Nanobody variants against a winged helix-turn-helix regulator

The target was a winged helix-turn-helix transcriptional regulator from Bacteroidota.

Target sequence: MAMIMEIIGGKWKPCLIHNIWHGHRRPSELQRLNPKASRRVLYQQLQELEEHGIIERVVYPVLPPKVEYFLTELGNSLLPVISVMDEWGAQYLSNPSKQPLLSKEV

Starting nanobody, numbered sequentially along the chain: QVQLVESGGGLVQAGGSLRLSCAASGSTFNIYAMGWYRQAPGKERELVAAINDRGDSTYYADSVKGRFTISRDNAKNTVYLQMNSLKPEDTAVYYCAAYDYFTETLYWGQGTQVTVSS

Here is the predicted structure of the unmutated complex.
């Protein structure tokens, strides 16, 4: 558990992996999909994912400057883990009776 | 968001050298791609040199290749333009610029004058 948390243990890292898998590869797209995250935090977490070999950063020699992120083979191997997390989260949010901390009476 | 202050401009004879500096204030300098633009009187502003956020990819306009060198020091929040073998046609106001990949926004400095006399 501690080892995997070192790799994907950031508030936005599972979301970033999921976004990149679905074809959102530019920093501006990733920021738009994660509006609560600061630019500094997204930049740091993307760099950490890259340093762990989960994503690859590609710099294009164009103007204006263009950067895209891609999943590596190792990054793709994490998708079953990310998918289970996403499935559990979707199931939790779709069932109000299972959400005592998020439920508010109306 | 980011404020940019250029320095190092001045008058120099043709064949001489100048080093421009651009100090950035504000958070997150290490996120920006940095560039130097120039504008001569009656001309459009043109990109002269650029360097990415990590400093491992650079661009130079054909008119300055081999003579100008862009560099950055992320610890000092500063980007530099070393200008060698200066020519009268290099005379312009030189502007520092910062590009934010996350918002796709370009920020400008106020400019520094470079004058090359023959």
């Amino acid at each position: 558990m501690a080892m995997i948390m070192e790799i994907i243990g950031g508030k936005w890292k599972p979301c970033l992996i999921h976004n990149i898998w679905h074809g959102h590869r530019r920093p501006s797209e990733l920021q738009r999909l994660n509006p609560k995250a600061s630019r500094r935090v997204l930049y740091q977490q993307l760099q950490e994912l890259e340093e762990h070999g989960i994503i690859e950063r590609v710099v294009y020699p164009v103007l204006p400057p263009k950067v895209e992120y891609f999943l590596t083979e190792l990054g793709n191997s994490l998708l079953p883990v990310i998918s289970v997390m996403d499935e559990w989260g979707a199931q939790y949010l779709s069932n109000p009776s299972k959400q005592p901390l998020l439920s508010k009476e109306v | 968001q980011v404020q940019l202050v250029e320095s190092g401009g001045g008058l120099v004879q043709a064949g001489g050298s100048l080093r421009l500096s651009c100090a950035a204030s504000g958070s997150t300098f290490n996120i920006y791609a940095m560039g130097w633009y120039r504008q001569a009187p009656g001309k459009e502003r043109e990109l002269v040199a650029a360097i990415n956020d990590r400093g491992d990819s650079t661009y130079y306009a054909d008119s300055v290749k081999g003579r100008f060198t862009i560099s950055r020091d992320n610890a000092k929040n500063t980007v530099y333009l070393q200008m060698n073998s200066l020519k009268p046609e290099d005379t312009a106001v030189y502007y520092c610029a910062a590009y934010d990949y996350f918002t796709e926004t370009l920020y400008w400095g106020q400019g520094t004058q470079v004058t090359v006399s023959s």

All structures and binding outcomes here are computer predictions, not measurements.

1. The model suggested that Ala33Gly, Asp53Ser and Tyr99Glu together left affinity far lower than in the starting design, the initial parent. The binder's Ala33 and Tyr99 had rested against target Pro65, with Tyr99 also reaching Pro64. Its Asp53 had made a hydrogen bond to target Tyr43 and a salt bridge to target Arg57. The variant could not be placed reliably, and no single change could be blamed.

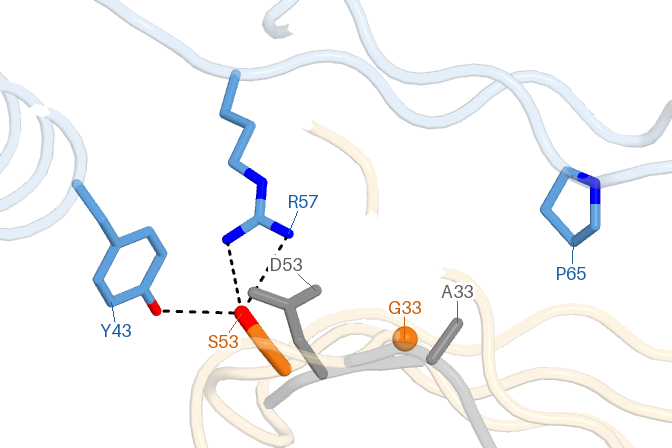
Asp53Ser and Ala33Gly with target Tyr43, Arg57 and Pro65, showing old side chains in gray, new ones in orange and target residues in blue. Each close-up shows one of several predicted models, with close polar atoms joined by dashes; only those that persist from model to model count as bonds in the text.

2. With Ala33Val, Asp53Asn and Tyr99Trp, recognition of the target was predicted to deteriorate sharply. Again, no dependable binding geometry emerged. Asparagine kept aspartate's shape but lacked the charge to pair with target Arg57, while valine and tryptophan added bulk where the parent met the target's prolines. Any of these could have mattered.

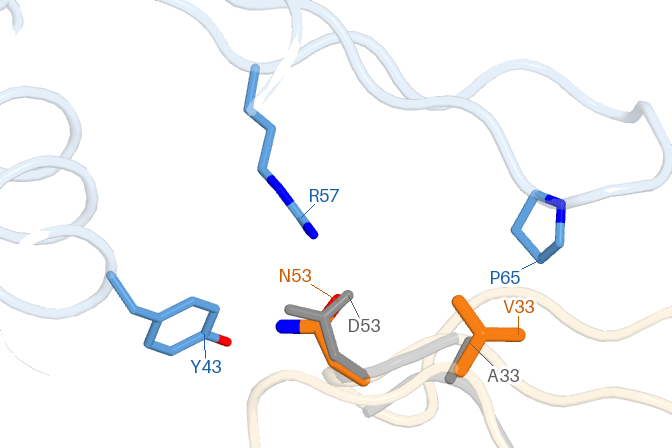
Asp53Asn and Ala33Val, laid onto the parent's pose, with target Tyr43, Arg57 and Pro65.

3. What Ala33Gly, Tyr99Met and Phe102Asn did to predicted binding was reduce it greatly. In the parent, Phe102 in CDR3 sat among target Pro27, Gln31, Arg39, Leu42, Tyr43 and Leu46. A small polar asparagine seemed a poor substitute there, but the variant's position on the target was uncertain and its other changes clouded the cause.

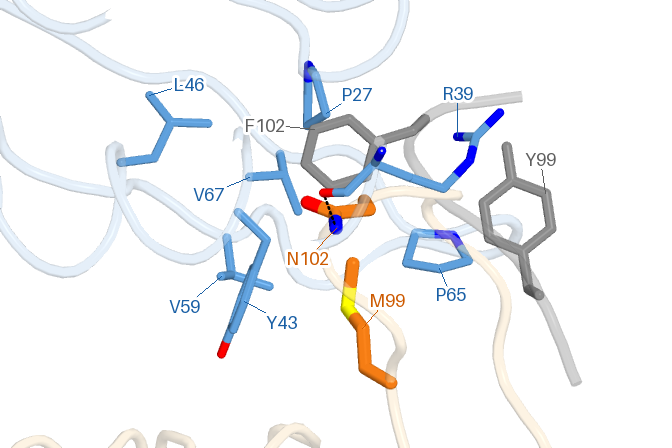
Phe102Asn and Tyr99Met with target Pro27, Arg39, Tyr43, Leu46, Val59, Pro65 and Val67.

4. Next to the parent, the variant with Asn30Asp, Asp53Ala and Tyr107Phe was expected to bind far worse. The binder's Asn30 had made a backbone hydrogen bond to target Tyr43, and Tyr107 had only grazed target Arg39. Alanine could reproduce neither of Asp53's polar interactions, making it a plausible culprit, though the model found no convincing complex to inspect.

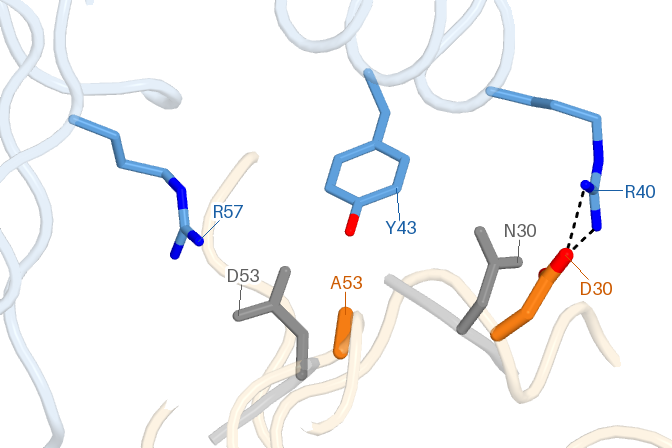
Asp53Ala and Asn30Asp with target Arg40, Tyr43 and Arg57.

5. The model suggested that Ser57His left affinity higher than before. This CDR2 serine had hardly reached Val59, on a strand of the target, whereas the histidine ring lay against it. Covering more of that nonpolar side chain probably explained the gain. This variant became the parent.

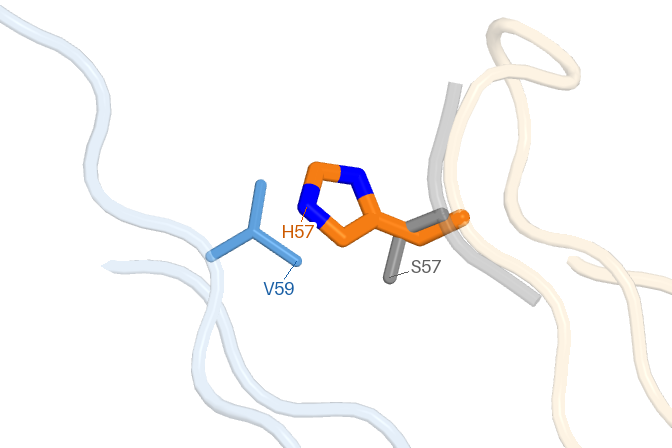
Ser57His with target Val59.

6. With Tyr99Asn, recognition was predicted to fall steeply. The CDR3 tyrosine had leaned on Pro64 and Pro65 in a target loop, and asparagine only skimmed them. Aromatic rings stack well against proline, so losing that flat surface was the likely cost.

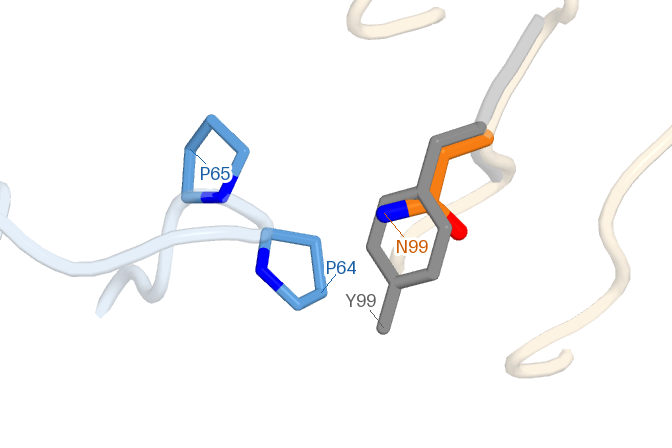
Tyr99Asn with target Pro64 and Pro65.

7. The predicted effect of Ile31Val, Ala33Val and Tyr99Leu was a large drop in binding. Each kept its target partners: Val31 met Tyr43, Val33 met Pro65, and Leu99 met Pro64 and Pro65. Elsewhere, the binder's Tyr101 lost target Pro65 and its Phe102 lost target Gln31. The new shapes may have unsettled CDR3, but which change was responsible stayed unclear.

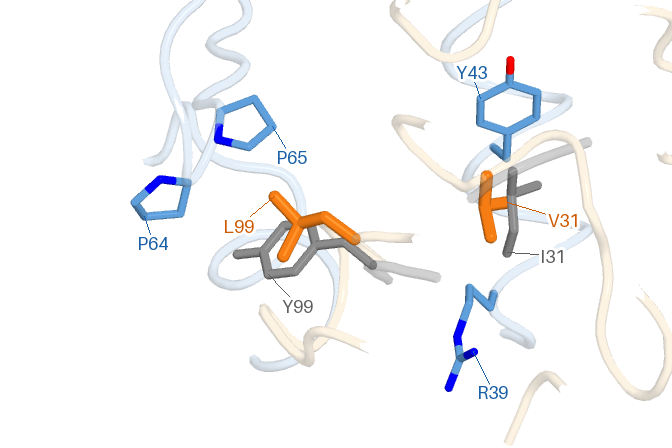
Tyr99Leu and Ile31Val with target Arg39, Tyr43, Pro64 and Pro65.

8. Compared with the parent, the Asp53Glu variant was computed to bind worse. Glutamate preserved the hydrogen bond and packing with target Tyr43 and the salt bridge to target Arg57, and the binder's Arg54 even gained a hydrogen bond to that tyrosine. The contacts did not explain the loss, though the longer side chain may have fitted less comfortably.

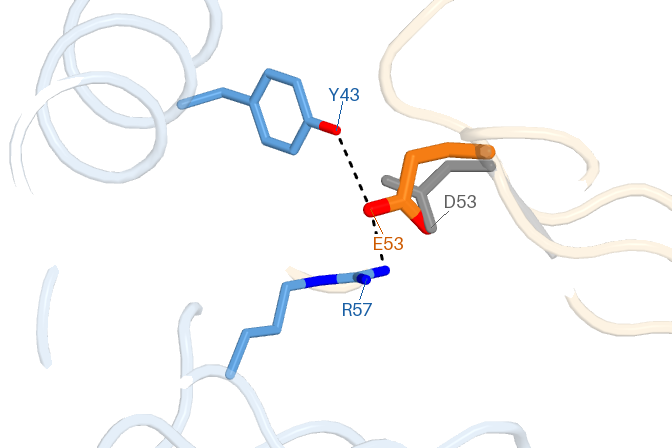
Asp53Glu with target Tyr43 and Arg57.

9. The model suggested that Asn52Phe, His57Phe and Tyr59Trp, all in CDR2, raised affinity. Asn52 had scarcely met target Val59, while Phe52 lay against both Val59 and Pro65. The ring at binder position 57 traded target Val59 for Pro61, and Trp59 kept the tyrosine's contact with target Leu63. Broader aromatic cover of this nonpolar stretch probably helped, and all three changes passed into the new parent.

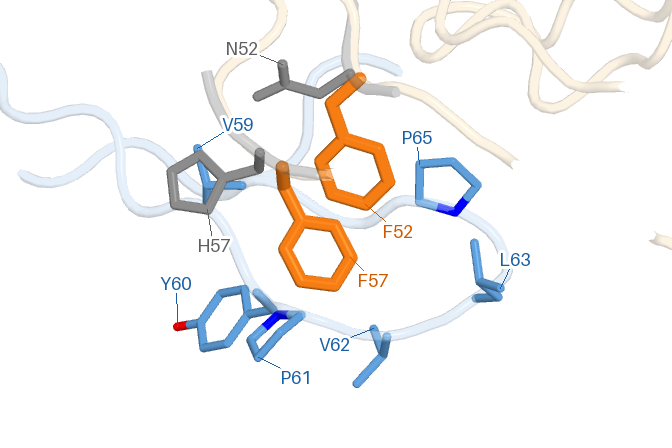
Asn52Phe and His57Phe with target Val59, Tyr60, Pro61, Val62, Leu63 and Pro65.

10. With Phe102Trp, recognition was expected to deteriorate badly. Tryptophan kept all of phenylalanine's neighbors and added a hydrogen bond to target Gln31, and the binder's Phe29 replaced Thr28 against target Arg40. However, the binder's Ile31 lost target Tyr43, and Tyr101 lost its backbone hydrogen bond to target Ser28. The larger ring may have pushed the surrounding loops out of place.

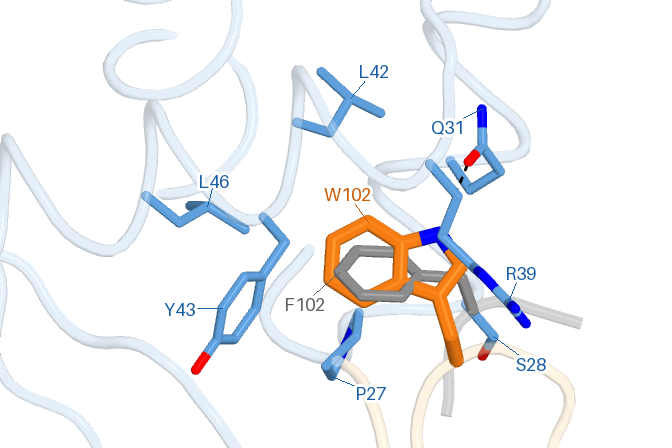
Phe102Trp with target Pro27, Ser28, Gln31, Arg39, Leu42, Tyr43 and Leu46.

11. What Trp59Tyr did to predicted binding was essentially nothing. Either ring rested against target Leu63, which suggested that the earlier CDR2 gain came mainly from one or both phenylalanines. The parent kept Trp59.

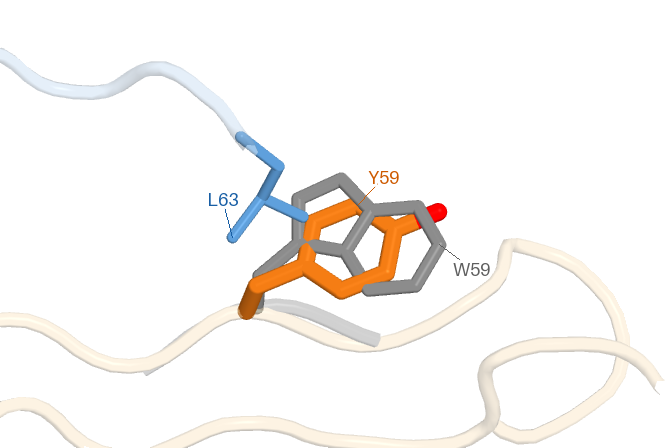
Trp59Tyr with target Leu63.

12. Next to the parent, the Arg54His variant was predicted to bind much worse. The CDR2 arginine had formed a salt bridge with target Glu50, despite lying against the like-charged target Arg57. Histidine, shorter and mostly neutral, instead hydrogen-bonded to target Tyr43 and touched Gln47. The binder's Thr28, Phe57 and Phe102 also lost contact with target Arg40, Pro61 and Gln31, respectively. The salt bridge may have helped hold the wider interface in position.

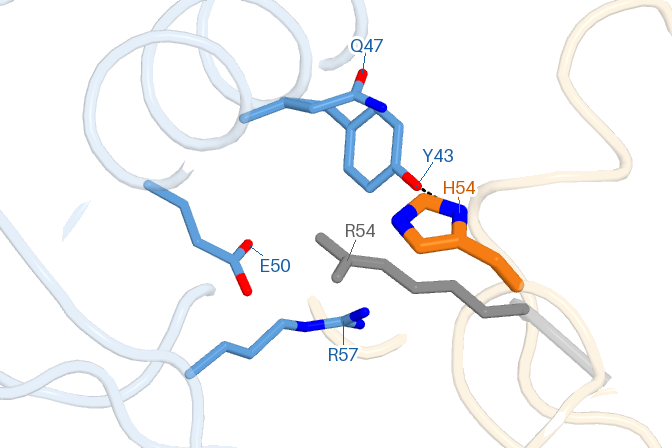
Arg54His with target Tyr43, Gln47, Glu50 and Arg57.

13. The model suggested that Thr28Tyr, Tyr32Lys and Ala50Trp left affinity far below the parent's. In CDR1, Tyr28 reached target Arg39 as well as Arg40, while Lys32 put a positive charge near Arg39, which the old tyrosine had only brushed. Trp50 reached target Pro65, and the binder's Trp59 lost target Leu63. Repulsion or crowding could have outweighed the added contacts, which included binder Phe57 with target Val59.

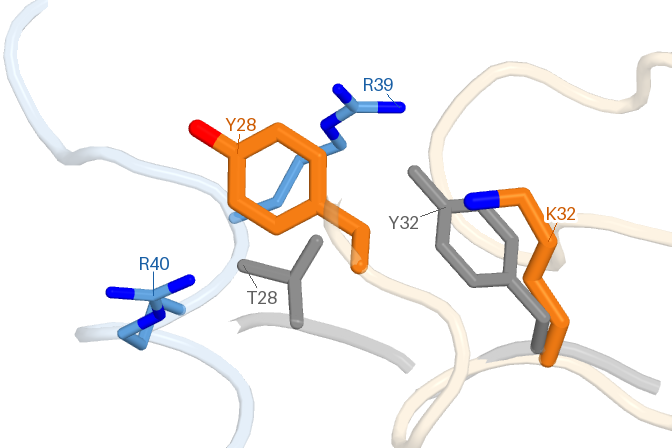
Thr28Tyr and Tyr32Lys with target Arg39 and Arg40.

14. With Phe52Pro, Tyr101Trp and Thr103Lys, recognition was predicted to decline severely. Pro52 gave up target Pro65 and hardly reached Val59. Trp101 retained the tyrosine's contacts with target Pro27, Pro65 and Val67 and its backbone bond to Ser28. Lys103 brought a positive charge against target Arg39, which threonine had merely grazed. The binder's Ala33 and Tyr99 also lost target Pro65 and Pro64, respectively. Lost packing and repulsion were both plausible causes.

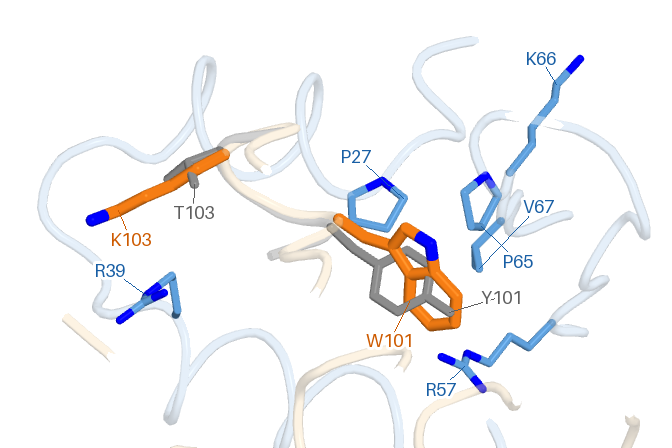
Tyr101Trp and Thr103Lys with target Pro27, Arg39, Arg57, Pro65, Lys66 and Val67.

15. The combined effect of Thr28Leu, Asn30Gly and Ile31Leu on modelled binding was negligible. Leu28 stayed against target Arg40, Gly30 restored a backbone hydrogen bond to target Tyr43 that the parent lacked, and Leu31 touched Arg39 as well as Tyr43. This part of CDR1 seemed tolerant, but the changes were not carried forward.

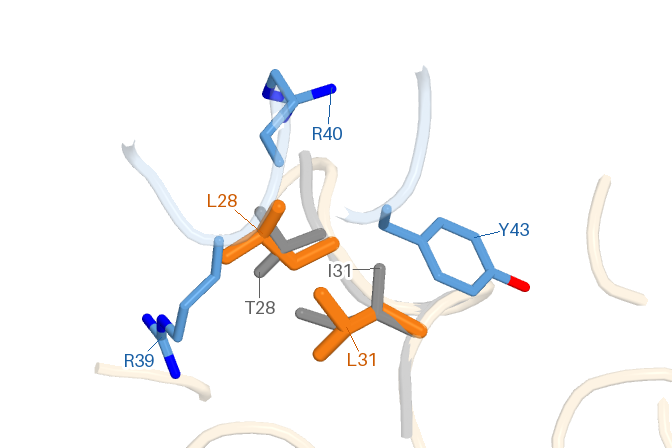
Ile31Leu and Thr28Leu with target Arg39, Arg40 and Tyr43.

16. Relative to the parent, the variant with Asp53Glu, Asp100Ser and Tyr107Trp was expected to bind far worse. Glu53 kept the salt bridge to target Arg57 but touched target Tyr43 without hydrogen-bonding to it. Ser100 gave up aspartate's salt bridge to target Arg39, and neither it nor Trp107 held a consistent contact. Asp53Glu alone had hurt less in an earlier parent, hinting that the lost bridge added to the damage.

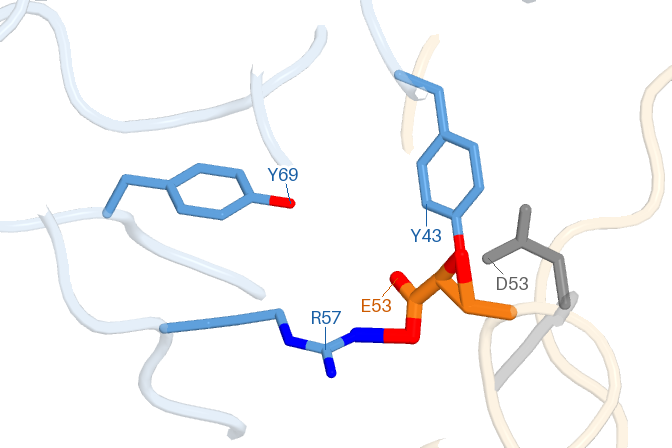
Asp53Glu with target Tyr43, Arg57 and Tyr69, with the parent laid onto the variant's pose.

The best design overall was variant 9, which differed from the start by Asn52Phe, Ser57Phe and Tyr59Trp. It was predicted to bind far better than the starting nanobody, and the model was confident of its interface.

Final sequence: QVQLVESGGGLVQAGGSLRLSCAASGSTFNIYAMGWYRQAPGKERELVAAIFDRGDFTWYADSVKGRFTISRDNAKNTVYLQMNSLKPEDTAVYYCAAYDYFTETLYWGQGTQVTVSS

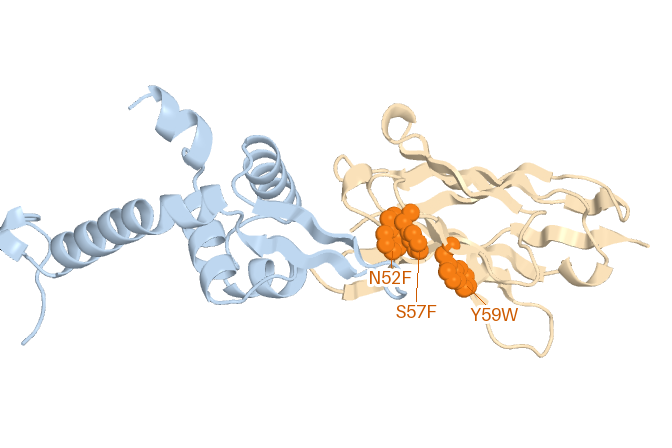
The whole final complex, with the target in pale blue, the binder in pale orange and side chains that differ from the start as orange spheres.

Against this target, the predictions favored aromatic cover for the nonpolar stretch from Val59 to Pro65. On the binder, that meant phenylalanines at 52 and 57, tyrosine or tryptophan at 59, and Tyr99 against the prolines, with a small Ala33 also touching Pro65. Phe102 suited the site around target Leu42, Tyr43 and Leu46, while Tyr101 and Glu104 supplied hydrogen bonds to target Ser28.

They also favored matched charges: binder Asp53 for target Arg57 and Tyr43, binder Arg54 for target Glu50, and probably binder Asp100 for target Arg39. The clearest changes to avoid, each predicted to hurt on its own, were lengthening Asp53 to glutamate, swapping Arg54 for histidine, shrinking Tyr99 to asparagine and enlarging Phe102 to tryptophan. Lysine near target Arg39 also looked unfavorable, although it was only tested alongside other changes.